Client: The target is an archaeal TrmB N-terminal domain-containing transcription regulator: MVSMEQVENDMARELMVSMDVIKVYMLLIRKGMLNAREIADELKIDISKVNDALSNLLRDGACIEINGRYEALNPRFAVTNMYRMLCLRMNREVKRNERIDGIASILEKVYDDARR

The starting antibody Fv, numbered sequentially along each chain, is: VH: QVQLVQSGGEVKKPGASVKVSCKASGYLYDFFAISWVRQAPGQGLEWMGWIDQEDGKTNYEQKFQGRVTMTTDTSTGTAYMELRSLTSDDTAVYYCARTLLFRLIFGGGMVLLVWGQGTTVTVSS VL: DIQLTQSPDSLAVSLGERATINCKSSQSLYDEFLEVNLLAWYQQKPGQPPKLLIYWLSERLSGVPDRFSGSGSGTDFTLTISSLQAEDVAVYYCQQSGSETATFGGGTKVDIK

Structure prediction before any mutation:
Amino acid sequence: MVSMEQVENDMARELMVSMDVIKVYMLLIRKGMLNAREIADELKIDISKVNDALSNLLRDGACIEINGRYEALNPRFAVTNMYRMLCLRMNREVKRNERIDGIASILEKVYDDARR
Amino acid sequence: QVQLVQSGGEVKKPGASVKVSCKASGYLYDFFAISWVRQAPGQGLEWMGWIDQEDGKTNYEQKFQGRVTMTTDTSTGTAYMELRSLTSDDTAVYYCARTLLFRLIFGGGMVLLVWGQGTTVTVSS
Amino acid sequence: DIQLTQSPDSLAVSLGERATINCKSSQSLYDEFLEVNLLAWYQQKPGQPPKLLIYWLSERLSGVPDRFSGSGSGTDFTLTISSLQAEDVAVYYCQQSGSETATFGGGTKVDIK
């Protein structure tokens, strides 16, 4: 059985992003729309690190911003977009990746459950 | 708080040009585009094209190729749409919209997330 | 070009009843890689700009009431308002994004019966 902590570590490794990025994304899929201050308060990290993480997530098409609040895109899209952006930055051919697909599938269930 | 604020309405004669502005407040976004959509009186929505805020790349609907120019000024967060050689058929409300573009290997995707208030352009002799 | 046909052109529904709006695409909007249908729904009230409700078939934007739902597959899509409220009186548009361009349906006006 794969723990959520292991999934988050795998995600950070496969997408080559900081754990701050993963923590912010995971909070948004669980809690819905939040502003940067709310995210910083919840995660107990500096707002500057939250803003850096949000900038990364926005750049990679993993979340959207509406009226100063942030909402995670469904992991099926978000994880795939982050992977594609990694491939482009690394000058690699973008191909289907079963490990990324597996991560996206697990996180989509978390996302869906939070919206029930 | 991010808002899109458009320039005021305009009255133009046939053959003239119009340039509508759309100012975004809030964050600068590398992967967002600004779409322009118009709506003639009593009619539906007609997508005109988009401009990528990051690199200035444009994609125009075929109908407007050659008549439209979309630009952006990243220092002010303002997008512009210029429509030339106006006719009465160009009378419409013109909207800008922050657009999330999904660069999909197998096709494109776009979602028009936040819309400006609209700019009425009237073309009459 | 992908064309979208909405039906009906207008619809009158009693408060609290279900409203059903159909959108048909000339081509499949299904993306096999992402396993989604690239269809969005917008609401436009008189004198206001359109507002995004649902993207990629069934993904409801935060703040959109859960009485709004999208369904369908391939070429046939439906927006359902499970219990019509007074504030739901508007014109509704479907929008495809299965290509690098966008196309809107012709719109469906929803009124209270």

Consultant: All structures and effects here are computed, not measured by experiment.

Client: The first round is H:R103W + L:E59S, on the heavy and light chains respectively. H:R103 rests against target R84, while L:E59 hydrogen-bonds to target N74 and Y111 and contacts F77. Does predicted binding rise?

Consultant: No, it stays about flat, so the start remains the baseline. The tryptophan reaches target R84 and V94. The serine keeps only the N74 bond, but L:Y55 picks up Y111, perhaps compensating.

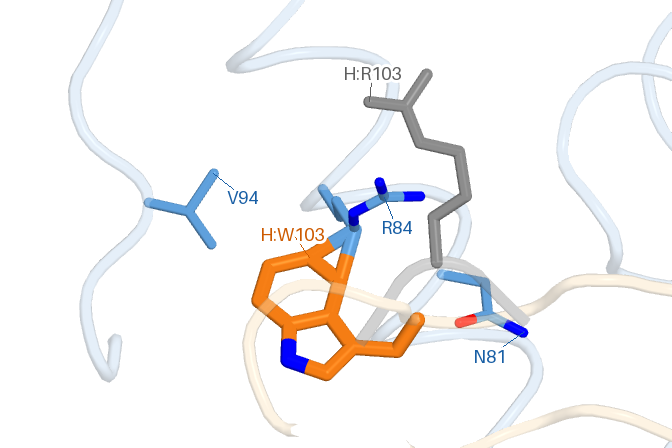
H:R103W beside target N81, R84 and V94, with the old side chain gray, the new one orange and target residues blue. Only one of the repeated predictions is pictured each time, with dashes for its possible hydrogen bonds; the text follows the consensus of the predictions, so the two can differ.

Client: Next is H:Y29K + H:R103D. H:Y29 grazes target L58, and H:R103 lies against R84. Would this be expected to bind better or worse?

Consultant: About the same, and neither change is kept. The lysine finds no lasting partner. The aspartate forms a salt bridge with target R84, and the pose shifts, pairing L:E35 with target R96. Even matching these charges brings no net gain.

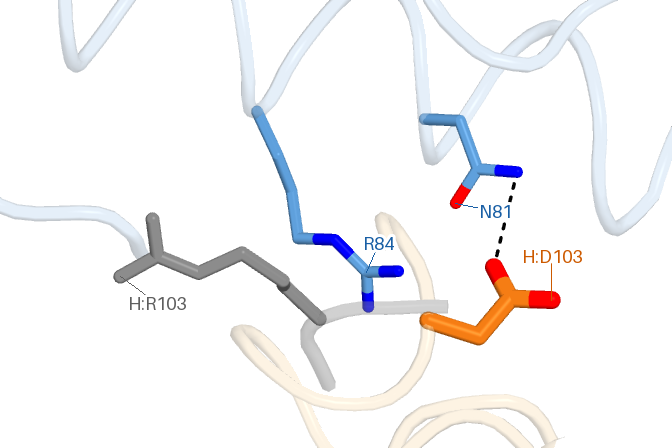
H:R103D near target N81 and R84.

Client: H:R98 forms a salt bridge with target E65. L:F33 sits against target T80 and R96, with a backbone hydrogen bond to R96. What's the likely effect of H:R98I + L:F33L?

Consultant: Likely a large loss in binding, so we discard both. No reliable pose emerges. Isoleucine cannot pair with a glutamate, which may explain the loss, though the missing aromatic ring could contribute.

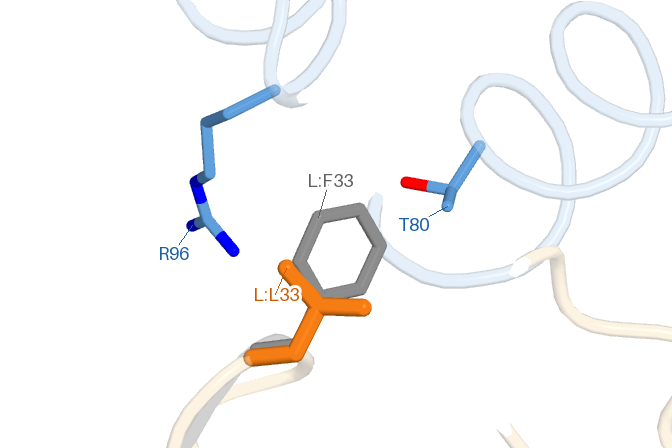
L:F33L laid onto the earlier pose, with target T80 and R96.

Client: H:F31 leans on target R59, and L:F33 on T80 and R96. Is H:F31L + L:F33D predicted to be favourable?

Consultant: Neutral, so the baseline stands. The leucine touches target L58 as well as R59, while the aspartate only brushes R96. A gain and a loss might cancel. The ring at L:33 seems dispensable here, pointing suspicion at H:R98I in the previous round.

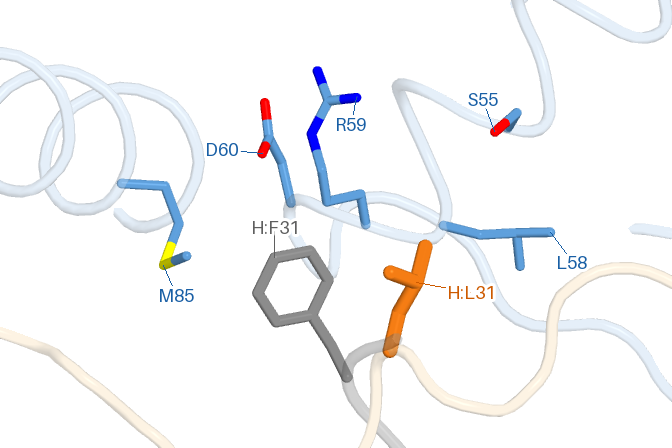
H:F31L near target S55, L58 and R59.

Client: H:L100 contacts target L73, and L:L61 nestles against target I64 and I66. Is the modelled binder improved by H:L100I + L:L61F?

Consultant: It appears not; predicted binding worsens, and both are dropped. The complex is too uncertain to read contacts from. A ring may crowd the two isoleucines, or the branching at H:100 may fit poorly.

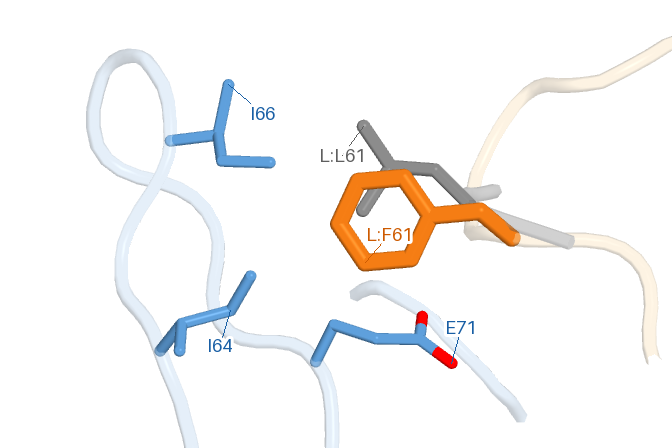
L:L61F beside target I64, I66 and E71.

Client: Take H:L104E + L:L61Y. H:L104 skims target R84, and L:L61 meets I64 and I66. Is predicted binding stronger or weaker?

Consultant: Much weaker, so neither stays. Again there is no dependable pose. A second ring at L:61 strengthens the suspicion that this hydrophobic spot prefers leucine, although the new glutamate could share the blame.

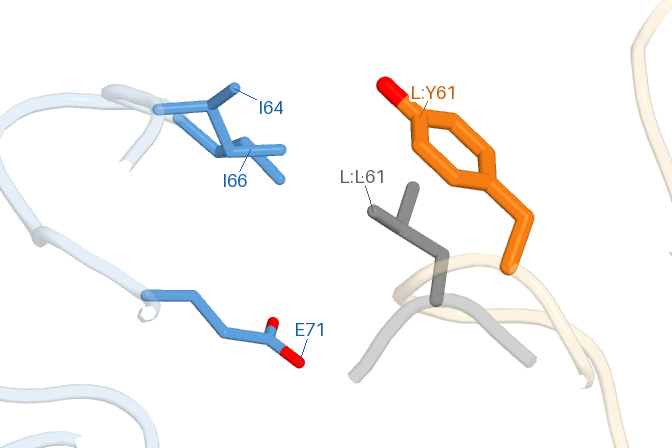
L:L61Y beside target I64, I66 and E71.

Client: H:L100 touches target L73, and L:L34 makes a backbone hydrogen bond with target R76. Does computed binding rise after H:L100A + L:L34D?

Consultant: No, it stays roughly level, and we keep the baseline. The alanine loses contact. The aspartate retains the R76 bond, as a backbone interaction allows, while L:F33 loses its bond to target R96. The leucine at H:100 apparently contributes little.

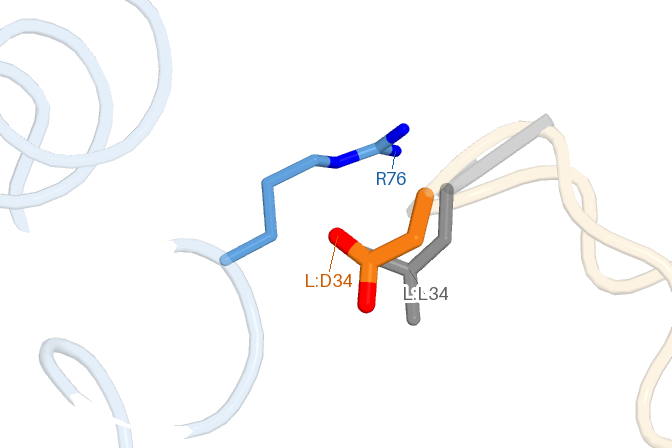
L:L34D by target R76, with the old binder laid onto the new pose.

Client: Now H:F31Y + H:L100K, where the old residues lie against target R59 and L73 respectively. Better or worse than the baseline in the predictions?

Consultant: Far better, and this becomes the baseline. The tyrosine adds a hydrogen bond to target R59, and the lysine donates one to the backbone of target L58. The pose shifts: H:E54 forms a salt bridge with R59, H:D30 meets L58 and H:F102 meets target G61, while L:E59 lets go of N74. Polar anchoring at the end of this target helix plausibly helps, but neither change can be credited alone.

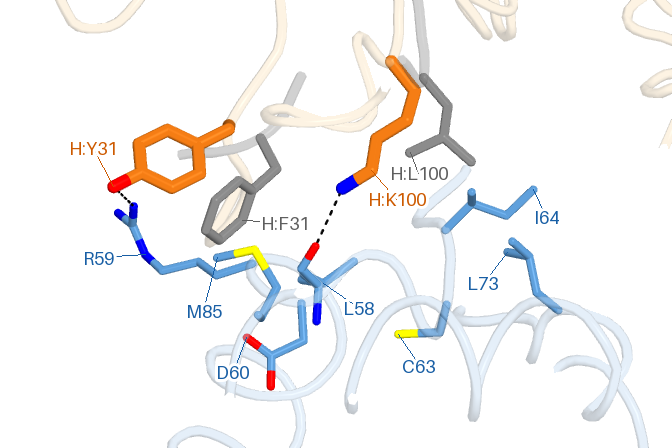
H:F31Y + H:L100K around target L58, R59 and L73.

Client: In this baseline, H:R103 has no persistent contact and L:E59 rests on target F77. What's the likely effect of H:R103W + L:E59V?

Consultant: Likely a large loss, with no trustworthy pose, so both are set aside. The tryptophan was tolerated earlier alongside serine at L:59. Valine may suit the polar surroundings less well, or the shifted pose may no longer accommodate tryptophan.

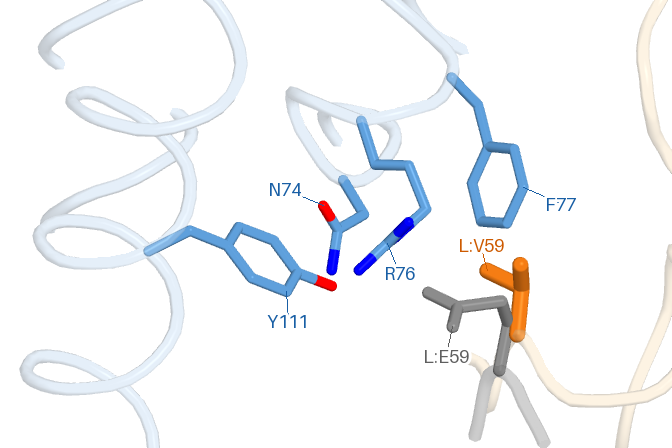
L:E59V among target N74, R76, F77 and Y111.

Client: H:Y29 touches target N51, and H:L104 has glancing contact with R84. Do the predictions call H:Y29L + H:L104M favourable?

Consultant: No, unfavourable, and the baseline holds. The methionine makes no steady contact, while the leucine reaches target N51, L54, L58 and Y70 and forms a backbone bond with E65. However, the salt bridges from H:E54 to target R59 and H:R98 to E65 disappear. The added packing probably cannot repay that loss.

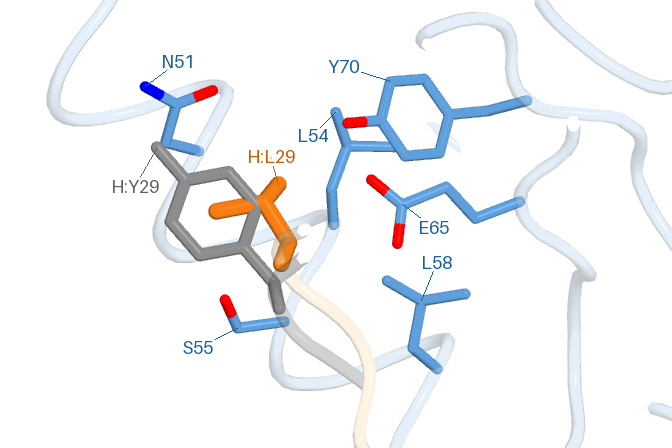
H:Y29L among target N51, L54, L58, E65 and Y70.

Client: H:Y31 hydrogen-bonds to target R59, and H:R98 holds target E65 by both side chain and backbone. Is the design improved by H:Y31R + H:R98L?

Consultant: It appears not; predicted binding worsens greatly, and we keep neither. Both new residues lose touch with the target, the pose moves and the H:E54 salt bridge breaks. Arginine may be repelled by R59, and leucine offers E65 no charge partner.

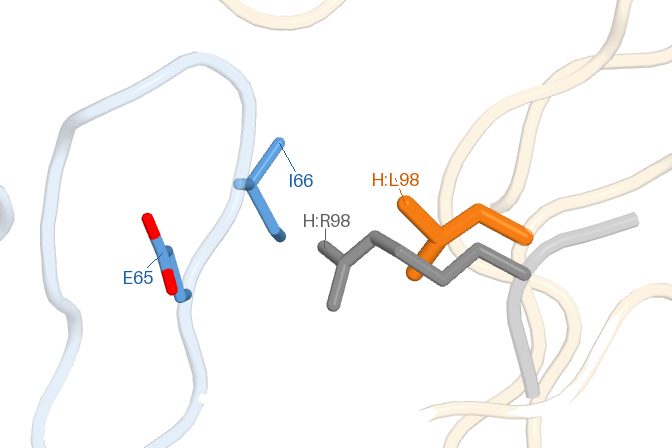
H:R98L near target E65 and I66.

Client: Consider L:F33Y + L:L61H. L:F33 now lies among target T80, R84, V94, K95 and R96, and L:L61 against I66. Stronger or weaker, as modelled?

Consultant: Much weaker, and both are dropped. The model finds no convincing placement. Histidine is another ring at L:61, consistent with poor fit there, but the added hydroxyl at L:33 may also be unwelcome.

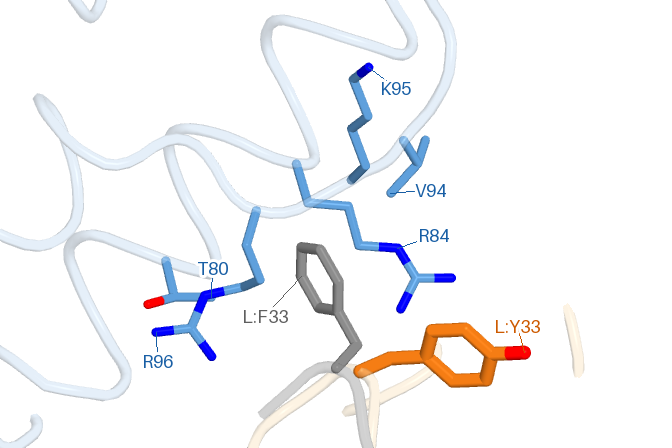
L:F33Y laid onto the earlier pose, with target T80, R84, V94, K95 and R96.

Client: H:L104 just reaches target R84, and L:V36 sits against target F77. Does predicted binding rise after H:L104I + L:V36G?

Consultant: No, it falls, leaving the baseline unchanged. The isoleucine gains contacts with target N81, R84 and M85, but the glycine scarcely reaches F77. Although L:L34 moves against that ring, losing valine's hydrophobic cover, or loosening the loop, may outweigh the gains.

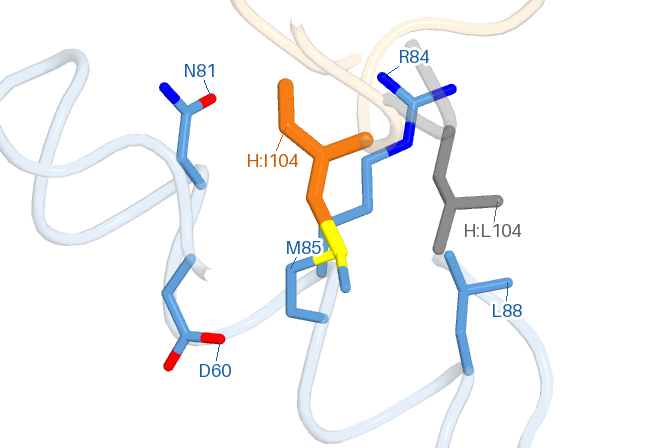
H:L104I near target N81, R84 and M85.

Client: H:Y29 contacts target N51, and L:E59 contacts F77. Would H:Y29F + L:E59R be expected to bind better or worse?

Consultant: Far worse, so neither carries forward. No pose is credible enough to show why. Reversing the charge at L:59, near target R76, is a possible cause, but the lost tyrosine hydroxyl cannot be excluded.

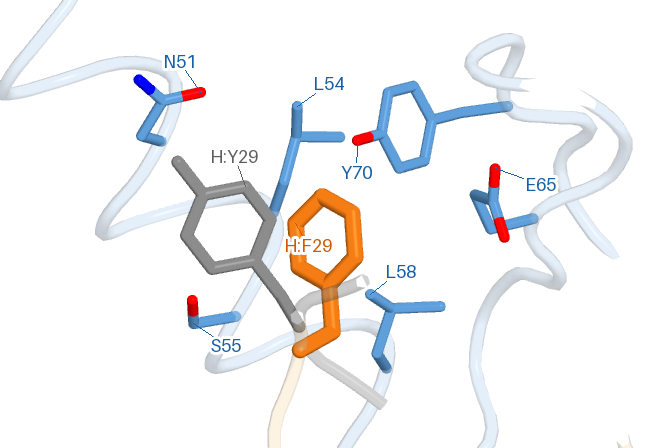
H:Y29F near target N51, L54, L58 and Y70.

Client: H:Y31 rests on and hydrogen-bonds to target R59, while H:I105 lightly touches R84. What's the likely effect of H:Y31L + H:I105A?

Consultant: Likely a gain in binding, and this becomes the baseline. The leucine gives up the hydrogen bond but spans target S55, L58 and R59, and the alanine has no steady contact. H:Y27 gains target N51 and H:F32 gains L58 and E65, while H:D30 leaves L58 and H:R98 loses its bond to the E65 backbone. A closer fit along the helix may be responsible, though trimming H:105 could also help.

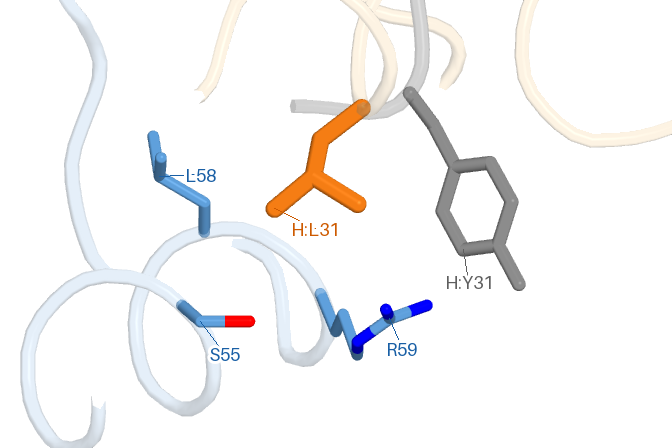
H:Y31L against target S55, L58 and R59.

Client: Which design is best overall?

Consultant: That one, with H:F31L + H:L100K + H:I105A relative to the start. It is predicted to bind far better, with a confidently modelled interface: VH: QVQLVQSGGEVKKPGASVKVSCKASGYLYDLFAISWVRQAPGQGLEWMGWIDQEDGKTNYEQKFQGRVTMTTDTSTGTAYMELRSLTSDDTAVYYCARTKLFRLAFGGGMVLLVWGQGTTVTVSS VL: DIQLTQSPDSLAVSLGERATINCKSSQSLYDEFLEVNLLAWYQQKPGQPPKLLIYWLSERLSGVPDRFSGSGSGTDFTLTISSLQAEDVAVYYCQQSGSETATFGGGTKVDIK

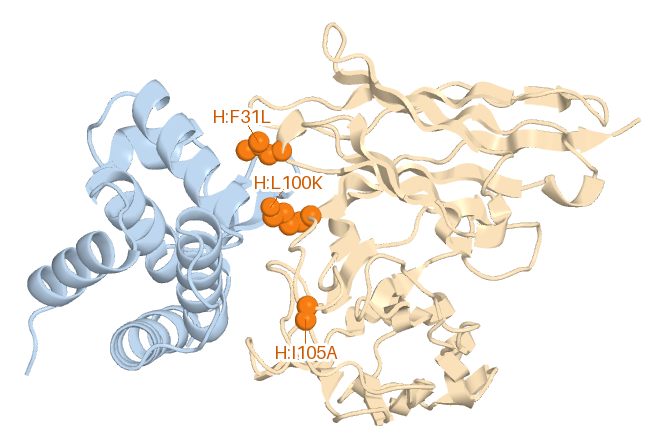
The final complex, with the target pale blue, the binder pale orange and side chains differing from the start as orange spheres.

Client: What does this target want from a binder?

Consultant: The predictions favor hydrophobic packing held by a few polar anchors. Those anchors are H:R98 pairing with target E65, H:E54 pairing with R59, and H:K100 bonding to the L58 backbone. Leucines at H:28 and H:31, with H:F32, cover the helix around target L58. L:L61 and H:L113 meet the strand around target I66, and H:F102 and L:W56 meet L73. L:L34, L:V36 and L:W56 surround target F77, while L:F33 lies between T80 and R96, and L:S62 hydrogen-bonds to target E71.

Since changes came in pairs, individual blame is tentative. Still, the predictions argue against rings at L:61, uncharged replacements for H:R98, arginine at H:31, valine or arginine at L:59, glycine at L:36, and extra packing that costs the salt bridges to target R59 and E65.